A protein surface made largely of helix offers few deep pockets, so a binder has to find its grip among shallow nonpolar patches and the polar groups between them. That was the problem posed by this site on a muconolactone isomerase domain-containing protein from Anaerolineae, where a helical face is bordered by loops and strands. The structures and binding effects described here were all computed, and none was measured in a laboratory.

The target sequence was: MKFLASNQMKQAPTAEVMALFPAEQARVAELMAQGVLEKLYVAADYSKAWLVFQAESEEIARQAVESLPLHKFLQVELTPLAEMN

The starting design, a 72-residue minibinder, was: GKSKAELFKKLIREQNIIQNEIFEAFKRWMDENGASDEEKEEFLEKFKKGRETFEETAEKLLKKLEEEEKEQ

The predicted pose of the binder on its target:
């Protein structure tokens, strides 16, 4: 099943937030290698991000989102995606 | 059709490009928002060190993917 995680920054990025970016990318790489994270889209001003997860359940998708270092600075919404093939 | 390892290498390359662009954009943002030289230097060093950690993590994951392909 696929899940869309819609992430929005609550405030402008700070040095603290941006310093976590490489740790975020390391975790993203792990999730992609596991086949859990399929795609990542980031707004040009870095205020929003959309992640497509491939997971067996919403709980697994939520755990993956919550494992990302930046999640605590973001408002996150999970939406199950229909397969339209 | 590419292997998982080849797709992963491409993704790592794309992530490095994005990291370069973010680094330059945020460095500029700090200048425009009055960050001290000390704050900028700390960010630059932490970001660079984080990139080294990212590359080490990516290399380990790539090696695991290559080993899994050999076992199949």
């Amino acid at each position: 099943m696929k899940f869309l995680a819609s992430n929005q920054m609550k405030q402008a990025p700070t040095a603290e937030v941006m310093a976590l970016f490489p740790a975020e990318q390391a975790r993203v790489a792990e999730l992609m290698a596991q086949g859990v994270l399929e795609k990542l889209y980031v707004a040009a001003d870095y205020s929003k991000a959309w992640l497509v997860f491939q997971a067996e359940s919403e709980e697994i998708a939520r755990q993956a989102v919550e494992s990302l270092p930046l999640h605590k600075f973001l408002q996150v919404e999970l939406t199950p995606l229909a397969e339209m093939n | 059709g590419k292997s998982k390892a080849e797709l992963f290498k491409k993704l790592i390359r794309e992530q490095n490009i994005i990291q370069n662009e973010i680094f330059e954009a945020f460095k500029r943002w700090m200048d425009e928002n009055g960050a001290s030289d000390e704050e900028k230097e700390e960010f630059l060093e932490k970001f660079k060190k984080g990139r080294e950690t990212f590359e080490e993590t990516a290399e380990k994951l790539l090696k695991k993917l290559e080993e899994e392909e050999k076992e199949q």

This design could not be placed on the target with confidence. Each step tested a substitution in the best design so far, called the reference.

The first step, Leu11Phe in the binder's first helix, was predicted to tighten binding. Where there had been no reliable pose, the new ring lay against the target's Ala29 and Met32. A broad aromatic face probably suited the flat patch offered by an alanine beside a flexible methionine. This design became the reference.

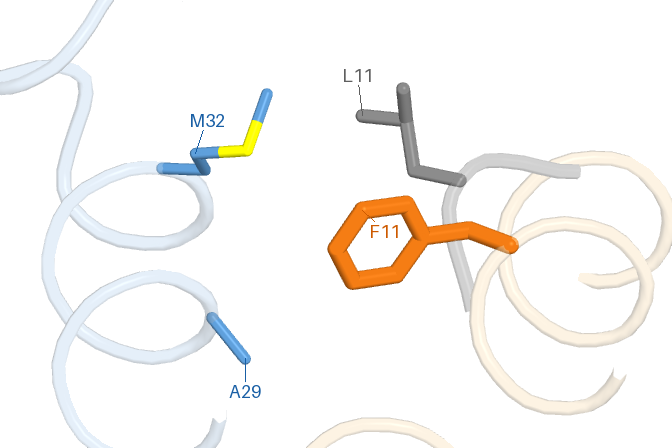
Leu11Phe is shown near the target's Ala29 and Met32, with the old side chain in gray, the new one in orange and target residues in blue. Here and below, any dashes link polar atoms that lie close in one sampled model; a bond that most other predictions lack is treated as absent in the text.

Lys46Ala, in the second helix, left predicted binding essentially unchanged. The lysine had rested on the target's Ala19, which the alanine only grazed. Neither the long chain nor its charge seemed to contribute much, and the reference stayed as it was.

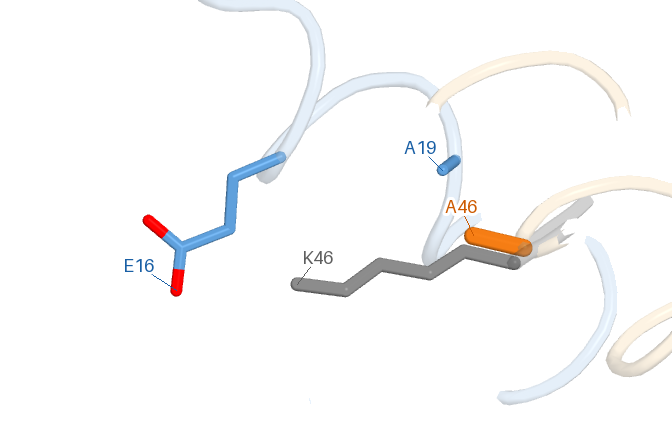
Lys46Ala is shown with the target's Glu16 and Ala19.

With Ile22Tyr, the binder was predicted to bind more weakly. Isoleucine in this first-helix position had touched the target's Phe21, and tyrosine reached the target's Met18 and Tyr46 as well. The wider reach brought no benefit, perhaps because the rigid ring was too bulky to let its neighbours settle. Isoleucine was kept.

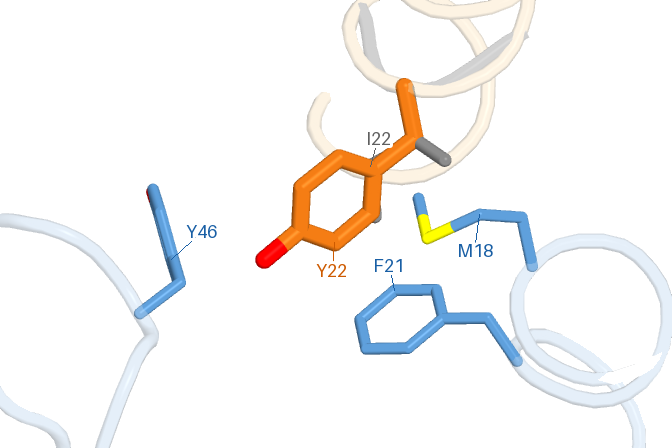
Ile22Tyr is shown among the target's Met18, Phe21 and Tyr46.

Gly50Val was predicted to weaken binding drastically. The glycine, in the second helix, had just brushed the target's Pro22 and Ala23, and with valine no trustworthy pose remained. The helices probably approached too closely here to admit a branched side chain, so glycine stayed.

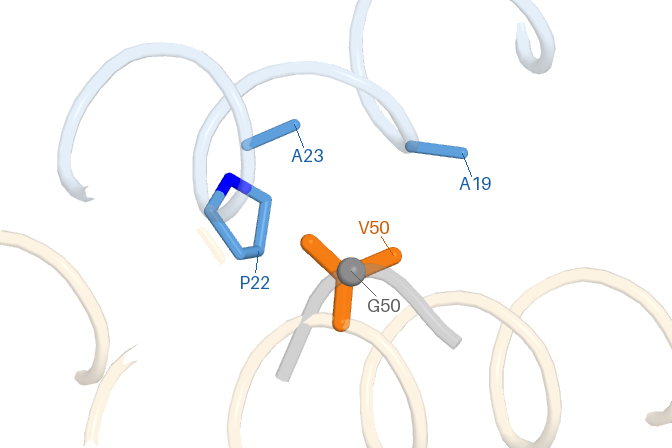
Gly50Val is shown opposite the target's Ala19, Pro22 and Ala23.

Weaker binding was predicted for Thr57Tyr, farther along the same helix. Threonine had sat against the target's Ala26 and Glu30, whereas the tyrosine variant could not be docked with confidence. A large ring may have propped the surfaces apart, and the substitution was dropped.

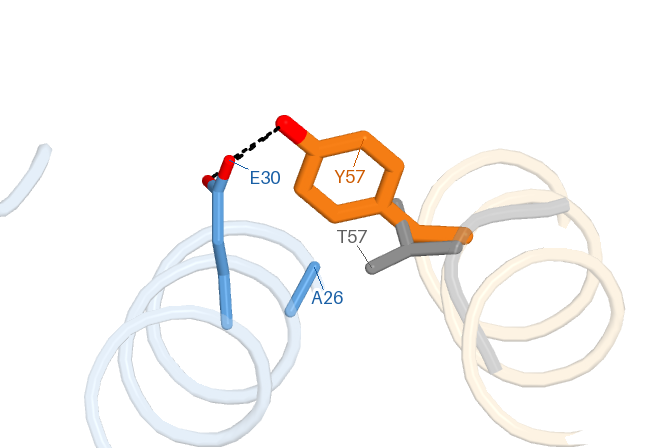
Thr57Tyr is shown beside the target's Ala26 and Glu30.

The binder carrying Ile18Met was predicted to bind more tightly. From the first helix, isoleucine had only skimmed the target's Phe21, Gln25 and Tyr46, while methionine settled against Tyr46. Its longer, unbranched chain could presumably bend to meet the ring, a common partner for sulfur-containing side chains. Met18 joined Phe11 in the reference.

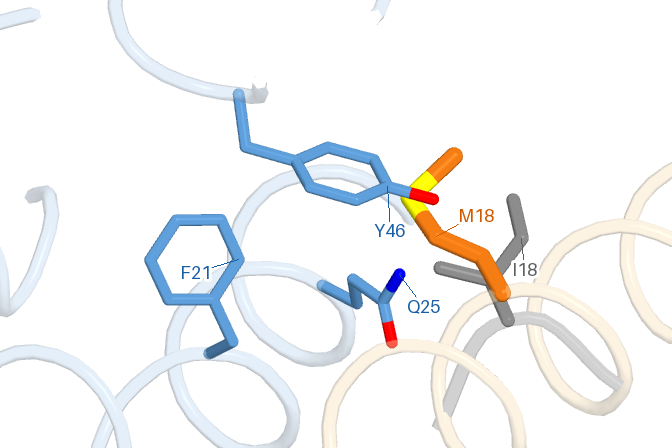
Ile18Met is shown with the target's Phe21, Gln25 and Tyr46.

Phe43Leu, in the second helix, gave weaker predicted binding. Phenylalanine had spanned the target's Ala15, Met18 and Ala19, but leucine reached only Ala15, and the binder's Phe26 also lost touch with the target's Thr14. Leucine was apparently too small to cover this patch, and it was not adopted.

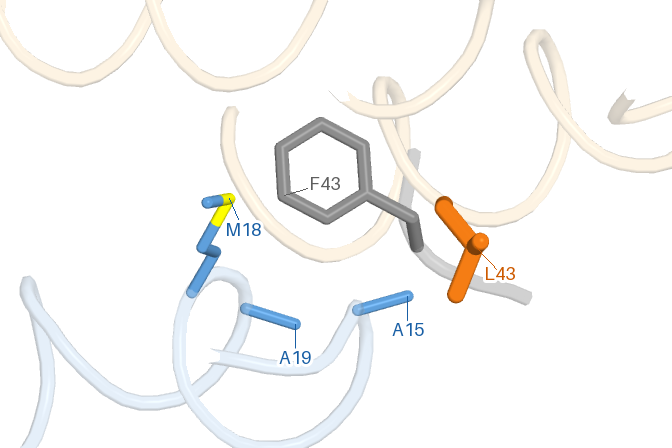
Phe43Leu is shown against the target's Ala15, Met18 and Ala19.

For Lys46Val, the prediction was weaker binding. Valine met the target's Ala19 just as lysine had, although the binder's Thr57 came away from the target's Ala26. Since alanine had been tolerated, losing the charge was an unlikely cause. Valine's branching near the backbone, which helices accommodate poorly, was more plausible. Lysine remained.

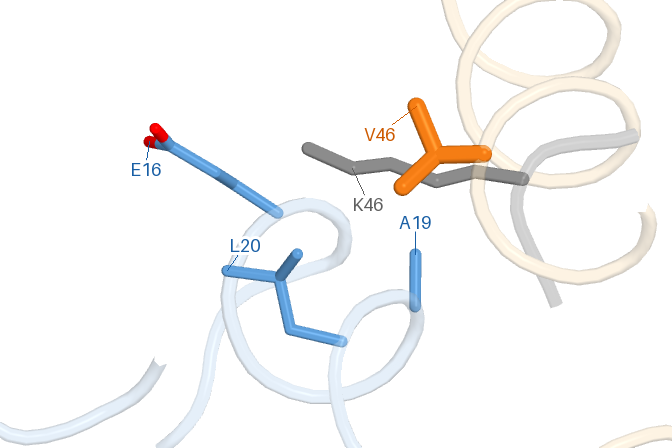
Lys46Val is shown near the target's Glu16, Ala19 and Leu20.

Arg51Met, also in the second helix, was predicted to make binding tighter. Both side chains lay on the target's Pro22, but methionine may have covered that nonpolar ring without the cost of holding a charge nearby. Elsewhere, the binder's Phe8 gained contact with the target's Ala33, while its Gln15 stopped packing against the target's Gln25. Met51 was carried forward.

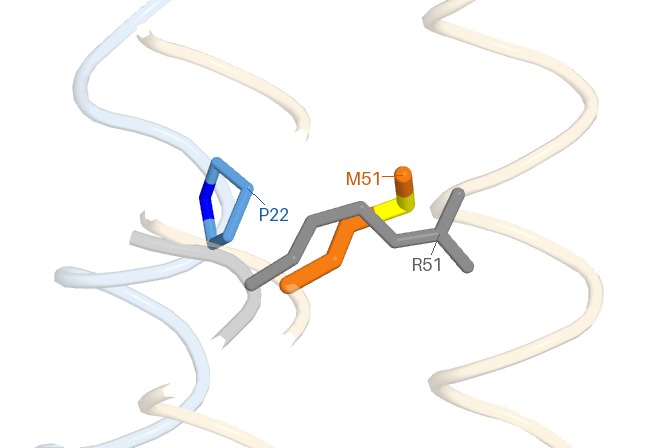
Arg51Met is shown next to the target's Pro22.

Predicted binding was about the same after Lys9Glu. Neither side chain at this first-helix position engaged the target consistently, which probably explained why reversing the charge mattered so little. The binder's Phe11 slipped off the target's Ala29 without an evident penalty. The reference was unchanged.

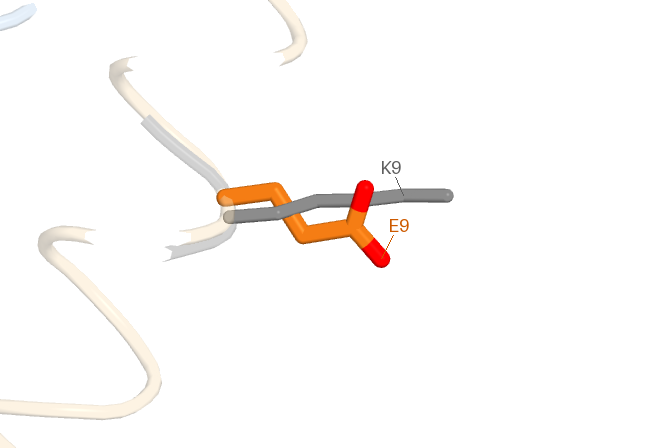
Lys9Glu is shown with no target residue close enough to be drawn.

The Glu21Leu variant was predicted to bind more weakly. Glutamate, in the first helix, had both packed against the target's Tyr46 and hydrogen-bonded to it, whereas leucine found no lasting partner. The binder's Phe47 picked up the target's Ala19, but its Phe8, Phe11 and Met18 lost contact with the target's Ala33, Val28 and Val42, respectively. The hydrogen bond may have helped to position the whole helix, and glutamate was retained.

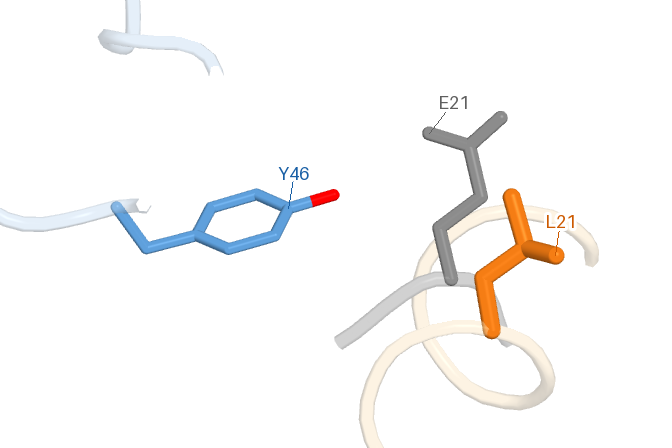
Glu21Leu is shown beside the target's Tyr46.

Phe43Leu was then tried in the updated reference, and binding was again predicted to be weaker. Leucine held the target's Ala15 but gave up its Met18 and Ala19. The binder's Trp29 moved onto the target's Thr14 and Ala15 as its Phe26 left Thr14, and other contacts shifted along the first helix. These rearrangements apparently could not replace the ring, so Phe43 stayed.

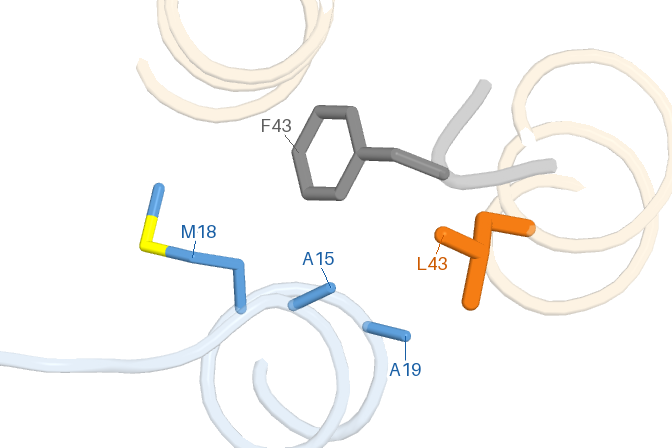
Phe43Leu is shown in the Met51 background with the target's Ala15, Met18 and Ala19.

Phe47Met made no appreciable difference to predicted binding. The second-helix phenylalanine had touched the target's Met18 and Pro22, and methionine kept only Pro22. Meanwhile, the binder's Phe11 gained the target's Leu40 and its Gln19 lost Pro22. A flexible nonpolar chain seemed adequate here, but it offered no advantage and was not taken up.

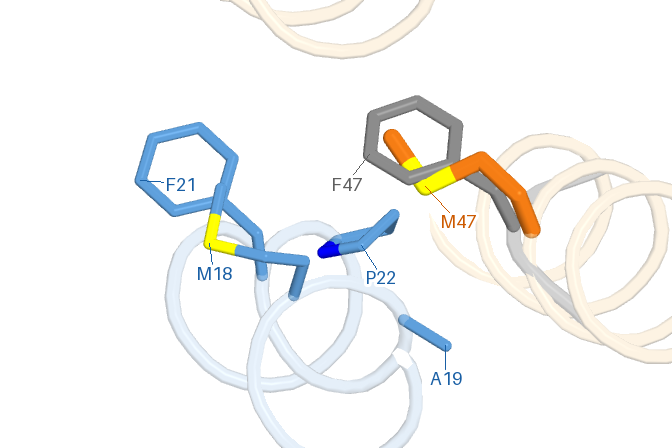
Phe47Met is shown near the target's Met18, Ala19, Phe21 and Pro22.

Far weaker binding was predicted with Gln19Tyr. This first-helix glutamine had fitted against the target's Pro22 and Gln25, forming a hydrogen bond to the latter. With tyrosine, the complex no longer had a dependable pose. Crowding in the middle of the interface was a likely cause, possibly compounded by loss of the amide, and glutamine was kept.

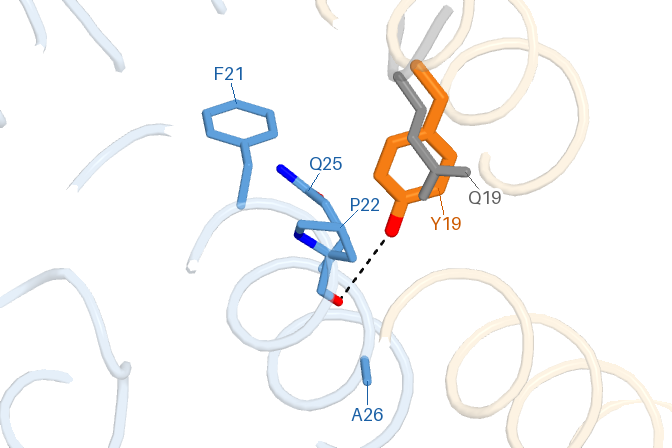
Gln19Tyr is shown facing the target's Phe21, Pro22, Gln25 and Ala26.

Ile22Val was predicted to bind about as tightly as the reference. Isoleucine by now touched the target's Phe21 and Tyr46, and valine kept only Phe21. Packing also lapsed between the binder's Glu21 and the target's Tyr46, and between the binder's Phe43 and the target's Ala15. The position thus seemed to tolerate trimming better than the earlier enlargement to tyrosine. The reference kept its isoleucine.

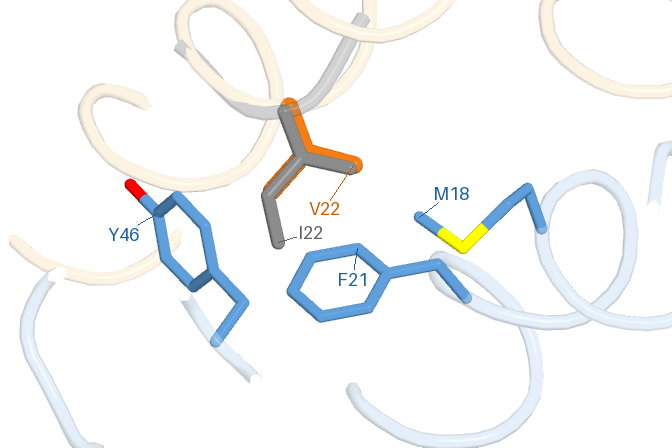
Ile22Val is shown with the target's Met18, Phe21 and Tyr46.

Phe26Val, in the first helix, weakened predicted binding. The ring had covered the target's Thr14, Ala15 and Met18, and valine fell short of Thr14 in the loop. Some contacts formed elsewhere, but the binder's Phe8, Met18 and Glu21 lost packing with the target's Ala33, Val42 and Tyr46, respectively. This suggested that the ring steadied the helix well beyond its own patch, and phenylalanine was retained.

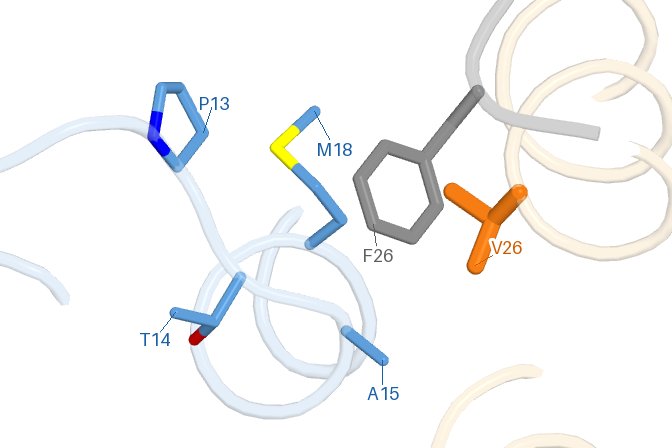
Phe26Val is shown near the target's Pro13, Thr14, Ala15 and Met18.

With Gln15Leu, the binder was predicted to bind much more tightly. The first-helix glutamine had made hydrogen bonds to the target's Gln25, including one involving backbone, and leucine simply packed against that residue. The binder's Phe11 traded the target's Ala29 for Leu40, and its Met18 gained the target's Gln25. The binder's Gln19 picked up the target's Phe21 while losing both Pro22 and its hydrogen bond to Gln25. Nonpolar packing was probably worth more here than hydrogen bonds that water could equally supply. Leu15 entered the reference.

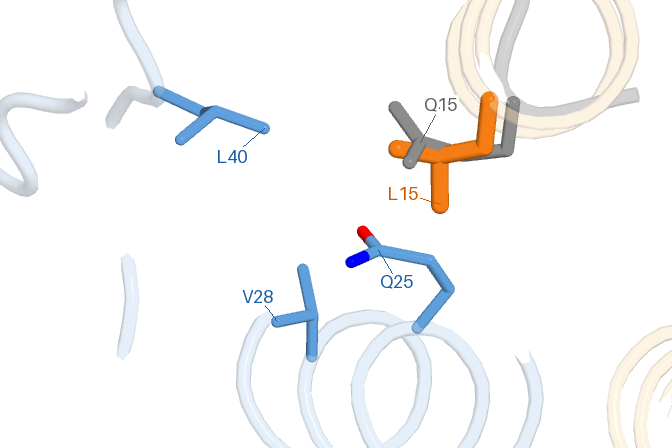
Gln15Leu is shown with the target's Gln25, Val28 and Leu40.

The best design overall combined Leu11Phe, Gln15Leu, Ile18Met and Arg51Met. It had a confidently modelled interface and was predicted to bind far more tightly than the starting design.

Its sequence was: GKSKAELFKKFIRELNIMQNEIFEAFKRWMDENGASDEEKEEFLEKFKKGMETFEETAEKLLKKLEEEEKEQ

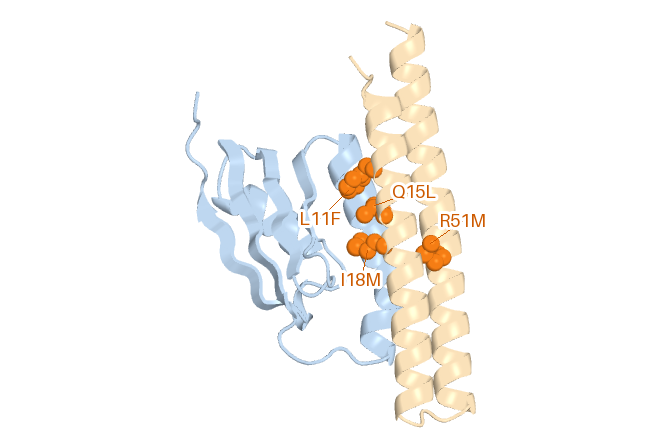
The whole final complex is shown with the target in pale blue, the binder in pale orange and the side chains that differ from the start as orange spheres.

Taken together, the predictions favored a mostly nonpolar two-helix face with aromatic rings toward both ends. At one end, the binder's Phe11 covered the target's Val28, Met32 and Leu40. At the other, the binder's Phe26 and Phe43 covered the target's surface from Thr14 to Ala19, where smaller replacements fared worse. The binder's Phe8, Phe54 and Leu61 also lined the target helix, although they were never varied.

Between the ends, the predictions favored moderately sized nonpolar side chains on the binder: leucine at 15 against the target's Gln25, methionine at 18 against its Phe21, Gln25, Val42 and Tyr46, isoleucine or valine at 22, and methionine at 51 over the target's Pro22. Binder position 47 accepted either phenylalanine or methionine. The polar interaction that appeared worth preserving ran from the binder's Glu21 to the target's Tyr46, while charge at binder positions 9 and 46 mattered little.

The changes to avoid, by these predictions, were valine at binder position 46 and added bulk where the fit seemed already close. That meant keeping glycine at 50, a small residue such as threonine at 57 and glutamine at 19, and keeping tyrosine out of positions 19, 22 and 57.